# Reading a Fungal Cell Wall Protein Through Its Binder

The surface in play is a compact patch on a cell wall protein from the fungal family Aspergillaceae; the sequence shown may be only one domain of it.

Target sequence: MKTSFSAIALALAATSTATKFVVSGDGYLHENGKQIFAANNAVEFQSQGSEFIVSNGYLSTSDGKNFYVGSNGDVLYRSTTGDAGFSIQDGKLTWAHGSFYACPLDELFQTIKLGAVRKDGQTPGDDCSPIVLTQV

The patch joins a short stretch around Tyr28, His30 and Glu31 to a strand-and-loop region running from Pro104 to Ile112, with Asp127 at one edge. It is mixed ground: acidic at Glu31, Glu107 and Asp127, greasy at Leu108 and Phe109, polar at Gln110. The binder is a small helical protein that covers it with its second and third helices.

Starting binder: MTEKEILIEQVKELIEFAKKHGLPKIRIKWDKKHLRKVENAKPSQLEYYKQAYEFNKKLYEALVKQ

Backbone model:
Amino acid sequence: MKTSFSAIALALAATSTATKFVVSGDGYLHENGKQIFAANNAVEFQSQGSEFIVSNGYLSTSDGKNFYVGSNGDVLYRSTTGDAGFSIQDGKLTWAHGSFYACPLDELFQTIKLGAVRKDGQTPGDDCSPIVLTQV
Amino acid sequence: MTEKEILIEQVKELIEFAKKHGLPKIRIKWDKKHLRKVENAKPSQLEYYKQAYEFNKKLYEALVKQ
């Protein structure tokens, strides 16, 4: 079968590639190098992350998790359509309406969850730290 | 020393370890909350707070090895 590069490029552009995201940021030394993992009605930091799909502005996983940012800033998931505005820019996960933070999940055992702070004047929680999520 | 008194001293040592190694201030804030929980703990809660101490001690040791 002979296909042009244009046809192959169009076919590849029509498919979504799953990716993991590695966390980096100041103040969370052990969390740097961990990957985001969707479980327990949250996005947590684990040594092995979930495989995410970023397509047409939506963030999802193949098992039906569709991601959105709750009113309190938590990054959550549901079985229905998530929020728009997610993309990968320069190898980094971005969200058009805000930026990502690591926030306390369980202060006693010092576990961390993913949050986002909206550009429209929302203030991050005092215990949250900004992070970068890099594609791996 | 009582079990509670021992655990109080252990969490205080964890706070000093965090300060000595320059761990982020948020972790020291969490340790201070942990300390208050131990100080006010009922006997039935002490094992849970001990488990958190042991977990956080290993976490801090891993953080300083990076």

Every complex here is modeled, and every binding outcome is a prediction computed from such models, not a measurement. Each round tries one or two replacements on the current lead, which at first is the starting binder.

## Helix 2 over Glu31, Gln110 and Glu107

Were the binder to take on Arg27→Glu/Gln51→Asn, the predicted result would be a large loss of binding. In the lead, Arg27 on helix 2 forms a salt bridge with the target's Glu31 and hydrogen-bonds to Gln110, while Gln51 on helix 3 only grazes Phe109. The variant's model settles on no reliable placement, so its contacts can't be read. A likely factor is charge: Glu27 would face Glu31 with a like charge. The lead stays.

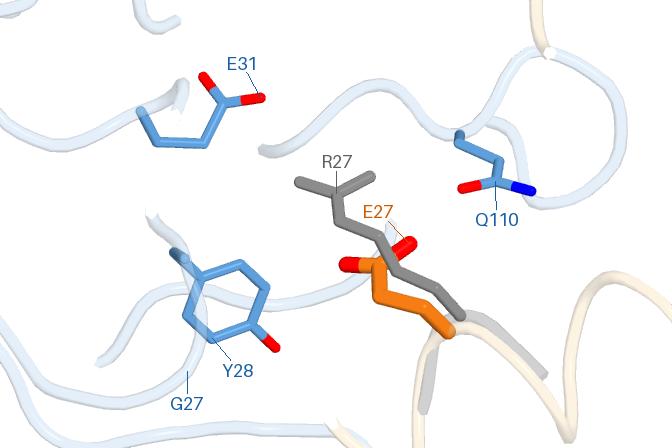
Arg27→Glu, old side chain gray and new one orange, laid onto the earlier design's pose beside the target's Gly27, Tyr28, Glu31 and Gln110 in blue. These views use one predicted model apiece and draw its polar contacts as dashes; the text goes by what most predictions agree on, which may be fewer bonds.

The Asp31→Ser/Lys37→Leu mutant should bind the target more avidly than the current lead, by prediction. Both sites are on helix 2. Ser31 keeps the hydrogen bond Asp31 made to the target's Gln110, and Leu37, like Lys37, just brushes Leu108. Arg27 gains a hydrogen bond to the backbone of Gln110. Removing a negative charge from an acidic neighborhood may help, but the pair can't be separated. It becomes the new lead.

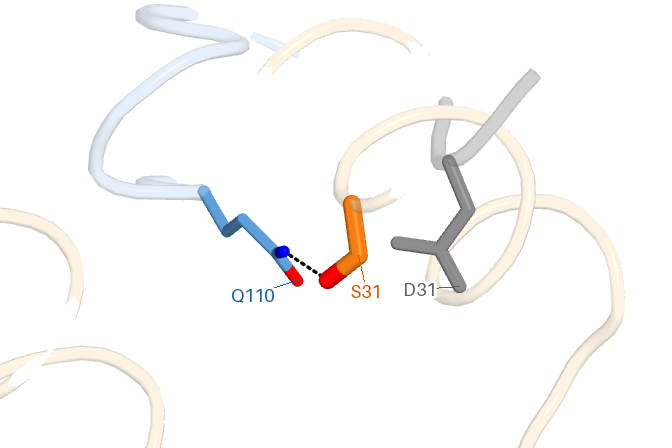
Asp31→Ser beside the target's Gln110.

Under Lys33→Gln, predicted binding to the target is essentially unaffected. Lys33, on helix 2, forms a salt bridge with the target's Glu107; Gln33 has no charge to offer and makes only slight contact there. The salt bridge apparently adds little to the prediction. The lead keeps Lys33.

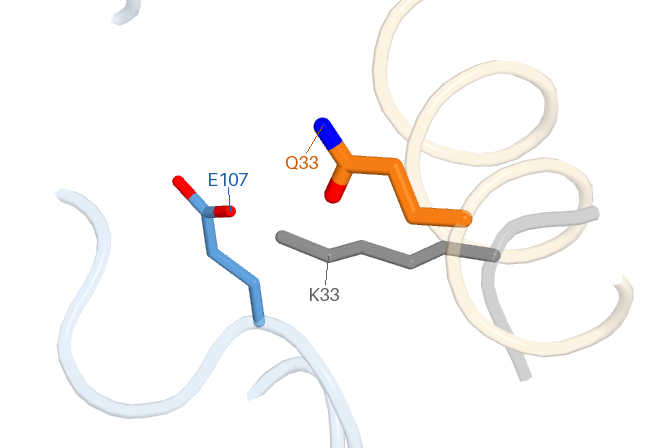
Lys33→Gln beside the target's Glu107.

## Tyr48 and Trp30, the two large aromatics

The Tyr48→Lys/Gln51→Lys variant is predicted to bind the target far worse. Tyr48, on helix 3, packs against the target's Leu108 and Phe109, with Gln51 at the margin of Phe109. No dependable pose emerges for the double lysine. Two positive charges beside a greasy pair of residues are a plausible cause. The lead is unchanged.

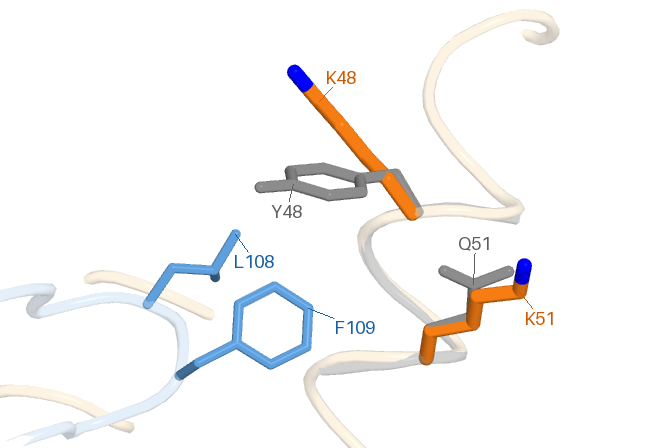
Tyr48→Lys and Gln51→Lys, laid onto the earlier design's pose, beside the target's Leu108 and Phe109.

Trp30→Asn/Leu59→Asn is expected to weaken binding severely. Trp30, on helix 2, lies across the target's Pro104, Glu107, Gln110 and Ile112; Leu59, on helix 3, lightly touches Glu31 and Gln110. The model gives no trustworthy new contacts. Asparagine is small and polar, so it probably can't replace the broad surface of Trp30. The lead carries on.

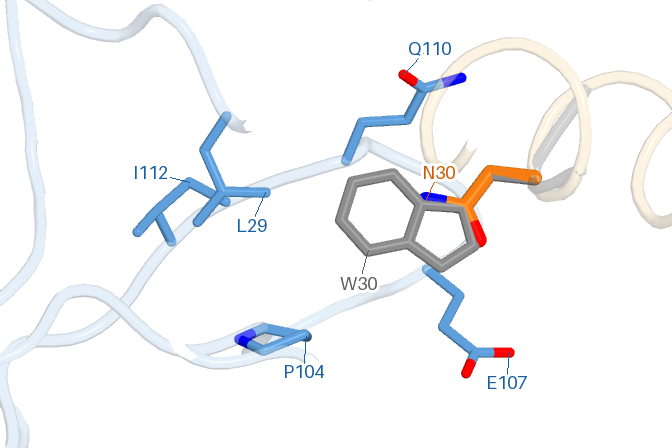
Trp30→Asn, laid onto the earlier design's pose, beside the target's Leu29, Pro104, Glu107, Gln110 and Ile112.

Were the binder to take on Trp30→Leu/Tyr48→Lys, the predicted result would be a large loss of binding. Leu30 is still greasy but has no aromatic ring and covers less than Trp30 did, while Lys48 again puts a charge where Tyr48 packed on the target's Leu108 and Phe109. Either could contribute; the modeled complex is too uncertain to say which matters more. The lead holds.

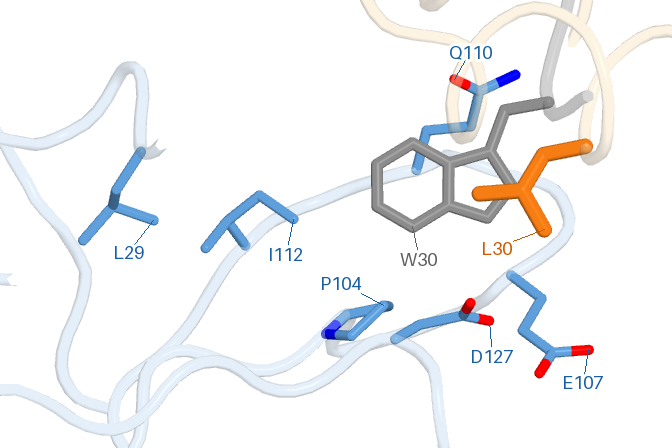
Trp30→Leu beside the target's Leu29, Pro104, Glu107, Gln110, Ile112 and Asp127.

## Helix 3 along Leu108, Phe109 and Gln110

The Gln51→Gly/Tyr60→Ala mutant should bind the target far less avidly than the current lead, by prediction. Tyr60 both packs on and hydrogen-bonds to the target's Gln110; Ala60 makes no lasting contact. Gly51 still skims Phe109, as Gln51 did. Arg27 also loses its hydrogen bond to the Gln110 backbone, though Lys29 now packs on Asp127. Losing the ring and hydroxyl of Tyr60 is the likeliest reason, with Gly51 not ruled out. The lead remains.

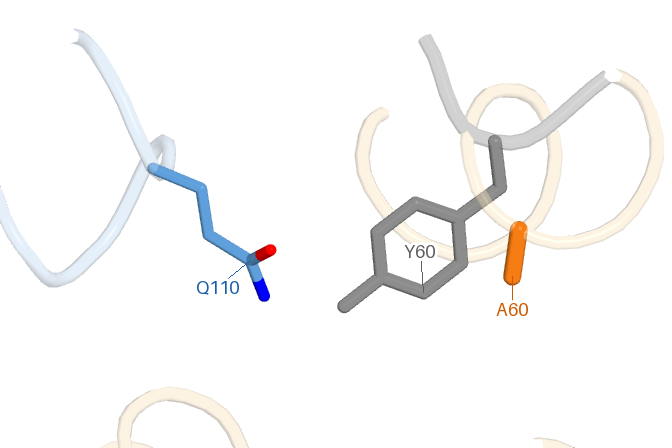
Tyr60→Ala beside the target's Gln110.

Under Tyr49→Ala/Leu59→Phe, predicted binding to the target is much worse. Tyr49 packs on the target's Leu108, and Leu59 grazes Glu31 and Gln110. With no reliable pose, the new contacts are unknown. Ala49 offers far less surface to Leu108, and Phe59 adds bulk, so each is a suspect. The lead is kept.

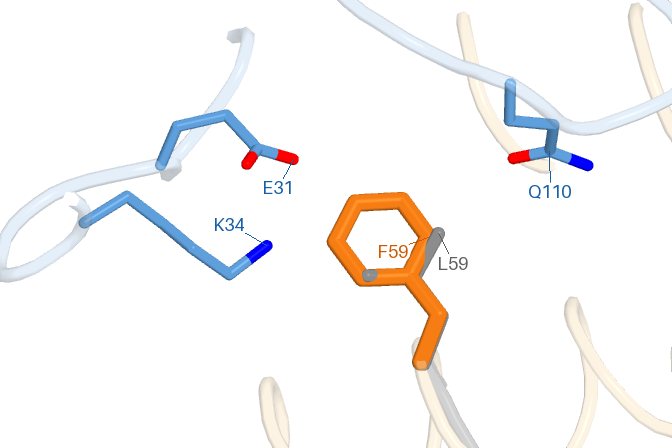
Leu59→Phe, laid onto the earlier design's pose, beside the target's Glu31, Lys34 and Gln110.

The Tyr48→Asn/Asn56→Ala variant is predicted to bind the target far worse. Asn56 hydrogen-bonds to the backbone of the target's Leu108 and packs on Gln110; Tyr48 covers Leu108 and Phe109. Alanine's side chain can't hydrogen-bond, and Asn48 lacks an aromatic ring, so both changes plausibly cost something. The replacements' own contacts can't be read with confidence. The lead stands.

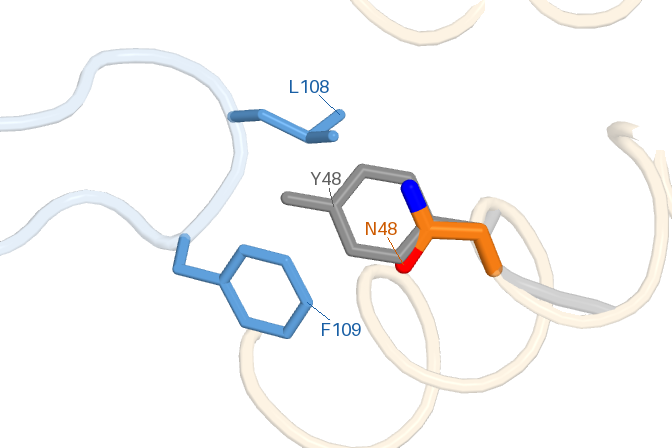
Tyr48→Asn, laid onto the earlier design's pose, beside the target's Leu108 and Phe109.

Tyr48→Asn/Asn56→Tyr is expected to weaken binding severely. Position 48 loses its ring as before, while position 56 now receives a much larger side chain where Asn56 met the target's Leu108 backbone and Gln110. Tyrosine can hydrogen-bond, but its size may not suit the space. Again the model commits to no clear arrangement, and the lead is retained.

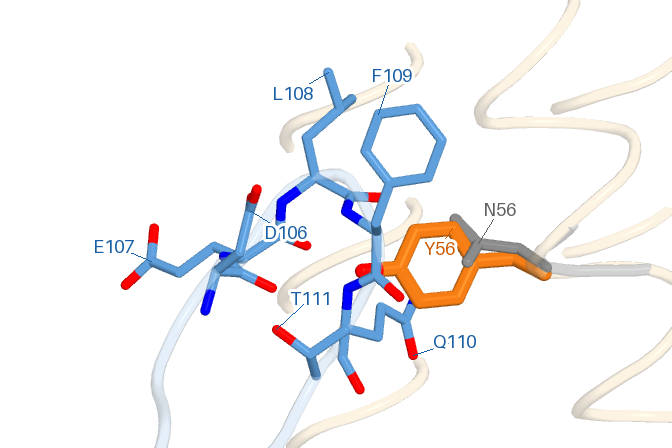
Asn56→Tyr, laid onto the earlier design's pose, beside the target's Asp106, Glu107, Leu108, Phe109, Gln110 and Thr111.

Were the binder to take on Phe55→Ala/Leu63→Ile, the predicted result would be an improvement in binding. Ala55 still packs on the target's Phe109, and Ile63 still packs on His30. Nearby Leu59 now packs on His30 too, while Pro24 gives up its contact with Tyr28. A smaller side chain at 55 may allow a closer fit, but the contacts don't settle which replacement helps. Both enter the new lead.

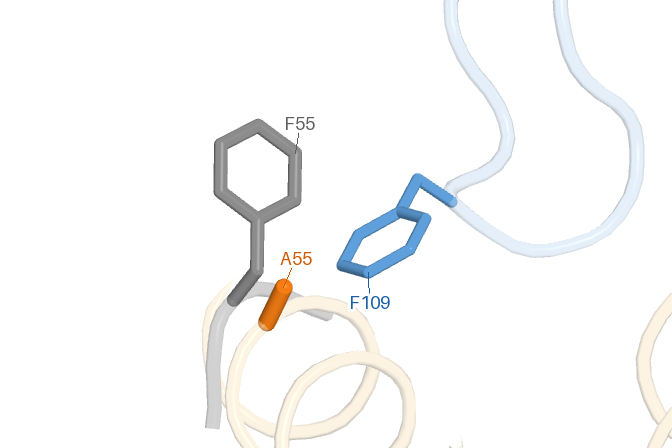
Phe55→Ala beside the target's Phe109.

## Helix 2 revisited: positions 27, 30 and 31

The Trp30→Gln/Asn56→Trp mutant should bind the target far less avidly than the current lead, by prediction. Trp30's packing on the target's Pro104, Glu107, Gln110 and Ile112 is given to a polar chain, and Asn56's small, hydrogen-bonding side chain to a bulky one. That mismatch of size and polarity is a reasonable explanation, although the pose is too unsure to show it. The lead continues.

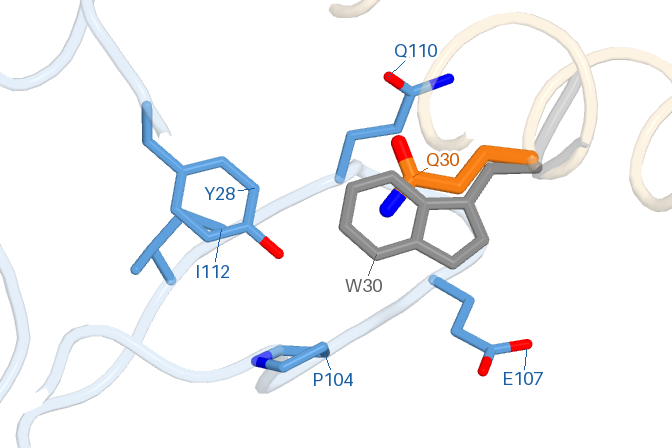
Trp30→Gln, laid onto the earlier design's pose, beside the target's Tyr28, Pro104, Glu107, Gln110 and Ile112.

Under Arg27→Glu/Ser31→Tyr, predicted binding to the target is much worse. This time the contacts are visible. Glu27 packs on the target's Tyr28 and His30, hydrogen-bonding to His30 and to the backbone of Leu29, and Tyr31 packs on Gln110. Yet the salt bridge to Glu31 is gone, along with Gln51's packing on Phe109 and all of Tyr60's contact with Gln110. The new contacts apparently don't repay those losses. The lead is not replaced.

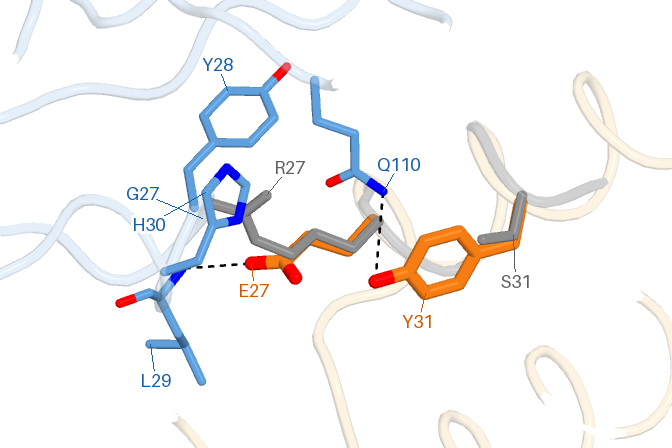
Arg27→Glu and Ser31→Tyr, with the old binder laid onto the new pose, beside the target's Gly27, Tyr28, Leu29, His30 and Gln110.

The Arg27→Ser/Trp30→Phe variant is predicted to bind the target worse. Phe30 still packs on the target's Pro104, Glu107 and Gln110 and adds Asp127, but drops Ile112. Ser27 merely brushes Gln110 and has no charge for Glu31. Lys29 gains a salt bridge with Asp127, which seems not to compensate for the lost Arg27 salt bridge. The lead persists.

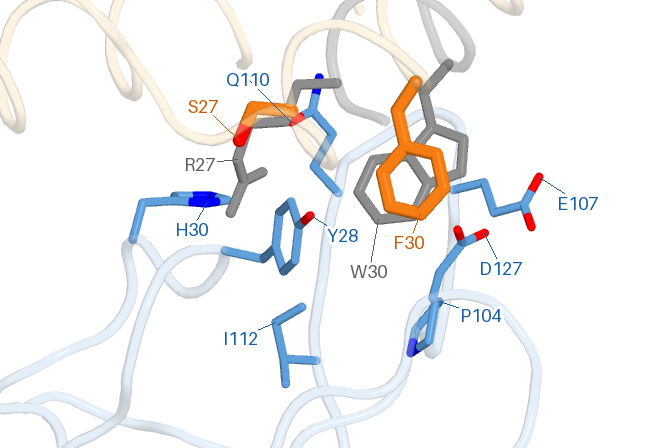
Trp30→Phe and Arg27→Ser beside the target's Tyr28, His30, Pro104, Glu107, Gln110, Ile112 and Asp127.

## From the Phe109 edge to His30

Leu37→Arg/Gln51→Arg is expected to weaken binding. Gln51 packs on the target's Phe109 in this lead, whereas Arg51 only skims it. Arg37 lightly touches Glu107 and Leu108, where Leu37 touched Leu108 alone. Lys29 again gains its salt bridge with Asp127. The reduced packing on Phe109 may explain the loss, though the two arginines can't be told apart. The lead stays in place.

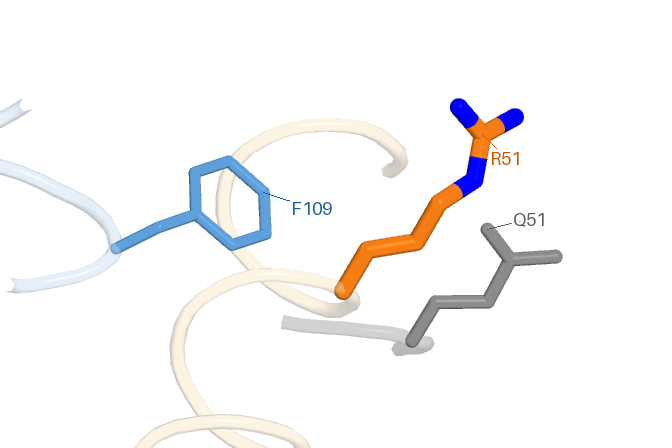
Gln51→Arg beside the target's Phe109.

Were the binder to take on Arg27→Lys/Ala52→Lys, the predicted result would be a large loss of binding. Lys27 retains the positive charge that Arg27 directs at the target's Glu31. Ala52, however, sits on helix 3 against Leu108 and Phe109, and a long charged chain suits that greasy spot poorly. That makes Lys52 the stronger suspect, but no dependable pose confirms it. The lead is untouched.

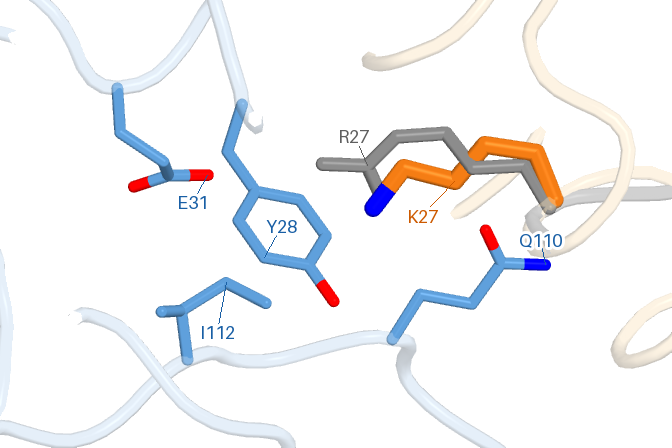
Arg27→Lys, laid onto the earlier design's pose, beside the target's Tyr28, Glu31, Gln110 and Ile112.

The Gln66→Glu mutant should bind the target more avidly than the current lead, by prediction. At the binder's tail, Gln66 packs on the target's His30 and hydrogen-bonds to the backbone of Leu29 and His30. Glu66 keeps the packing but trades those bonds for one to His30 itself. An acid beside a histidine can be a favorable match, which may be the reason. As the only change, it earns the credit and joins the lead.

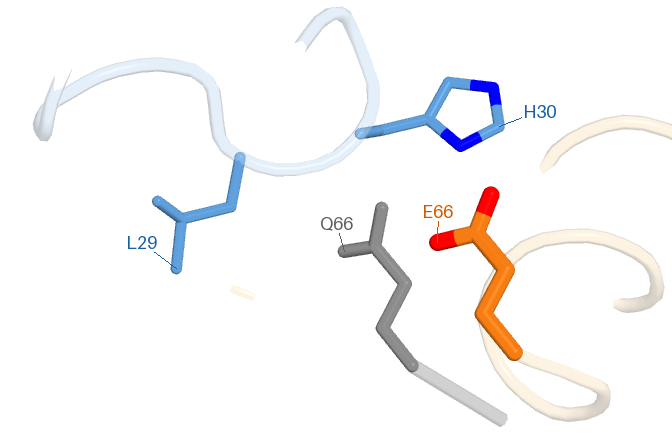
Gln66→Glu beside the target's Leu29 and His30.

## Tight packing around Leu108

Under His34→Trp/Ala55→Arg, predicted binding to the target is much worse. His34, on helix 2, packs on the target's Leu108, and Ala55, on helix 3, on Phe109. Both replacements are much larger, and Arg55 is charged, so crowding is a fair guess. The model offers no firm contacts to test it. The lead survives.

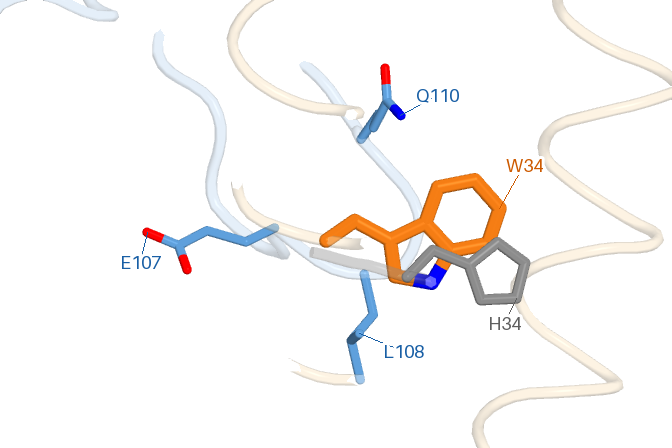
His34→Trp beside the target's Glu107, Leu108 and Gln110.

The Leu37→Pro/Ala52→Met variant is predicted to bind the target far worse. Leu37 barely meets the target's Leu108, so lost contact there explains little; proline, though, tends to disrupt a helix. Met52 is greasy like Ala52 but bulkier against Leu108 and Phe109. Either may be to blame, and the pose is unresolved. The lead does not change.

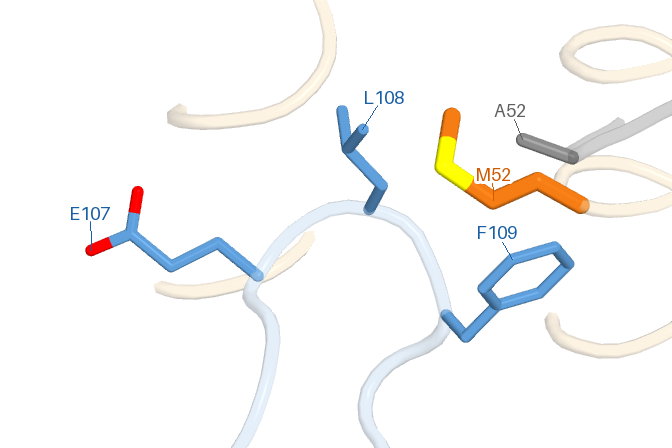
Ala52→Met beside the target's Glu107, Leu108 and Phe109.

The overall best is therefore the design carrying Asp31→Ser, Lys37→Leu, Phe55→Ala, Leu63→Ile and Gln66→Glu, predicted to bind far better than the starting binder.

Final binder: MTEKEILIEQVKELIEFAKKHGLPKIRIKWSKKHLRLVENAKPSQLEYYKQAYEANKKLYEAIVKE

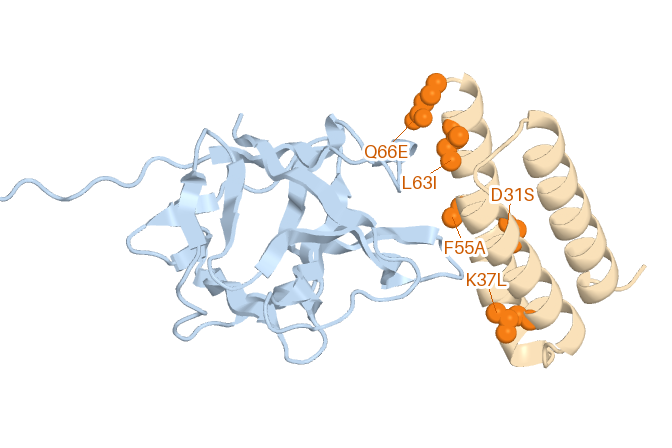
The whole final complex, target pale blue and binder pale orange, with the side chains that differ from the start as orange spheres.

## What this target wants from a binder

The predictions favor a large aromatic at position 30, ideally Trp, spread over Pro104, Glu107, Gln110 and Ile112. They also favor Tyr48 on Leu108 and Phe109, Tyr49 on Leu108, and Tyr60 on Gln110. Arg27 looks best for Glu31, and Asn56 for the Leu108 backbone. Every test of these positions came with a second replacement, so the case for each is suggestive, not isolated.

Near Leu108 and Phe109, small side chains at 52 and 55 appear to suit the fit, while lysine, arginine or added bulk there goes with predicted losses. Gln51 is best left alone, though it too was never tested by itself. Ser31, Leu37 and Ile63 arrived in favorable pairs, so their separate shares are unknown.

Two lessons rest on single replacements: Glu66 suits His30, and the Lys33 salt bridge to Glu107 seems dispensable. What to avoid, on these predictions, is acid facing Glu31, charge against the greasy loop, small or polar stand-ins for the key aromatics, and proline within helix 2.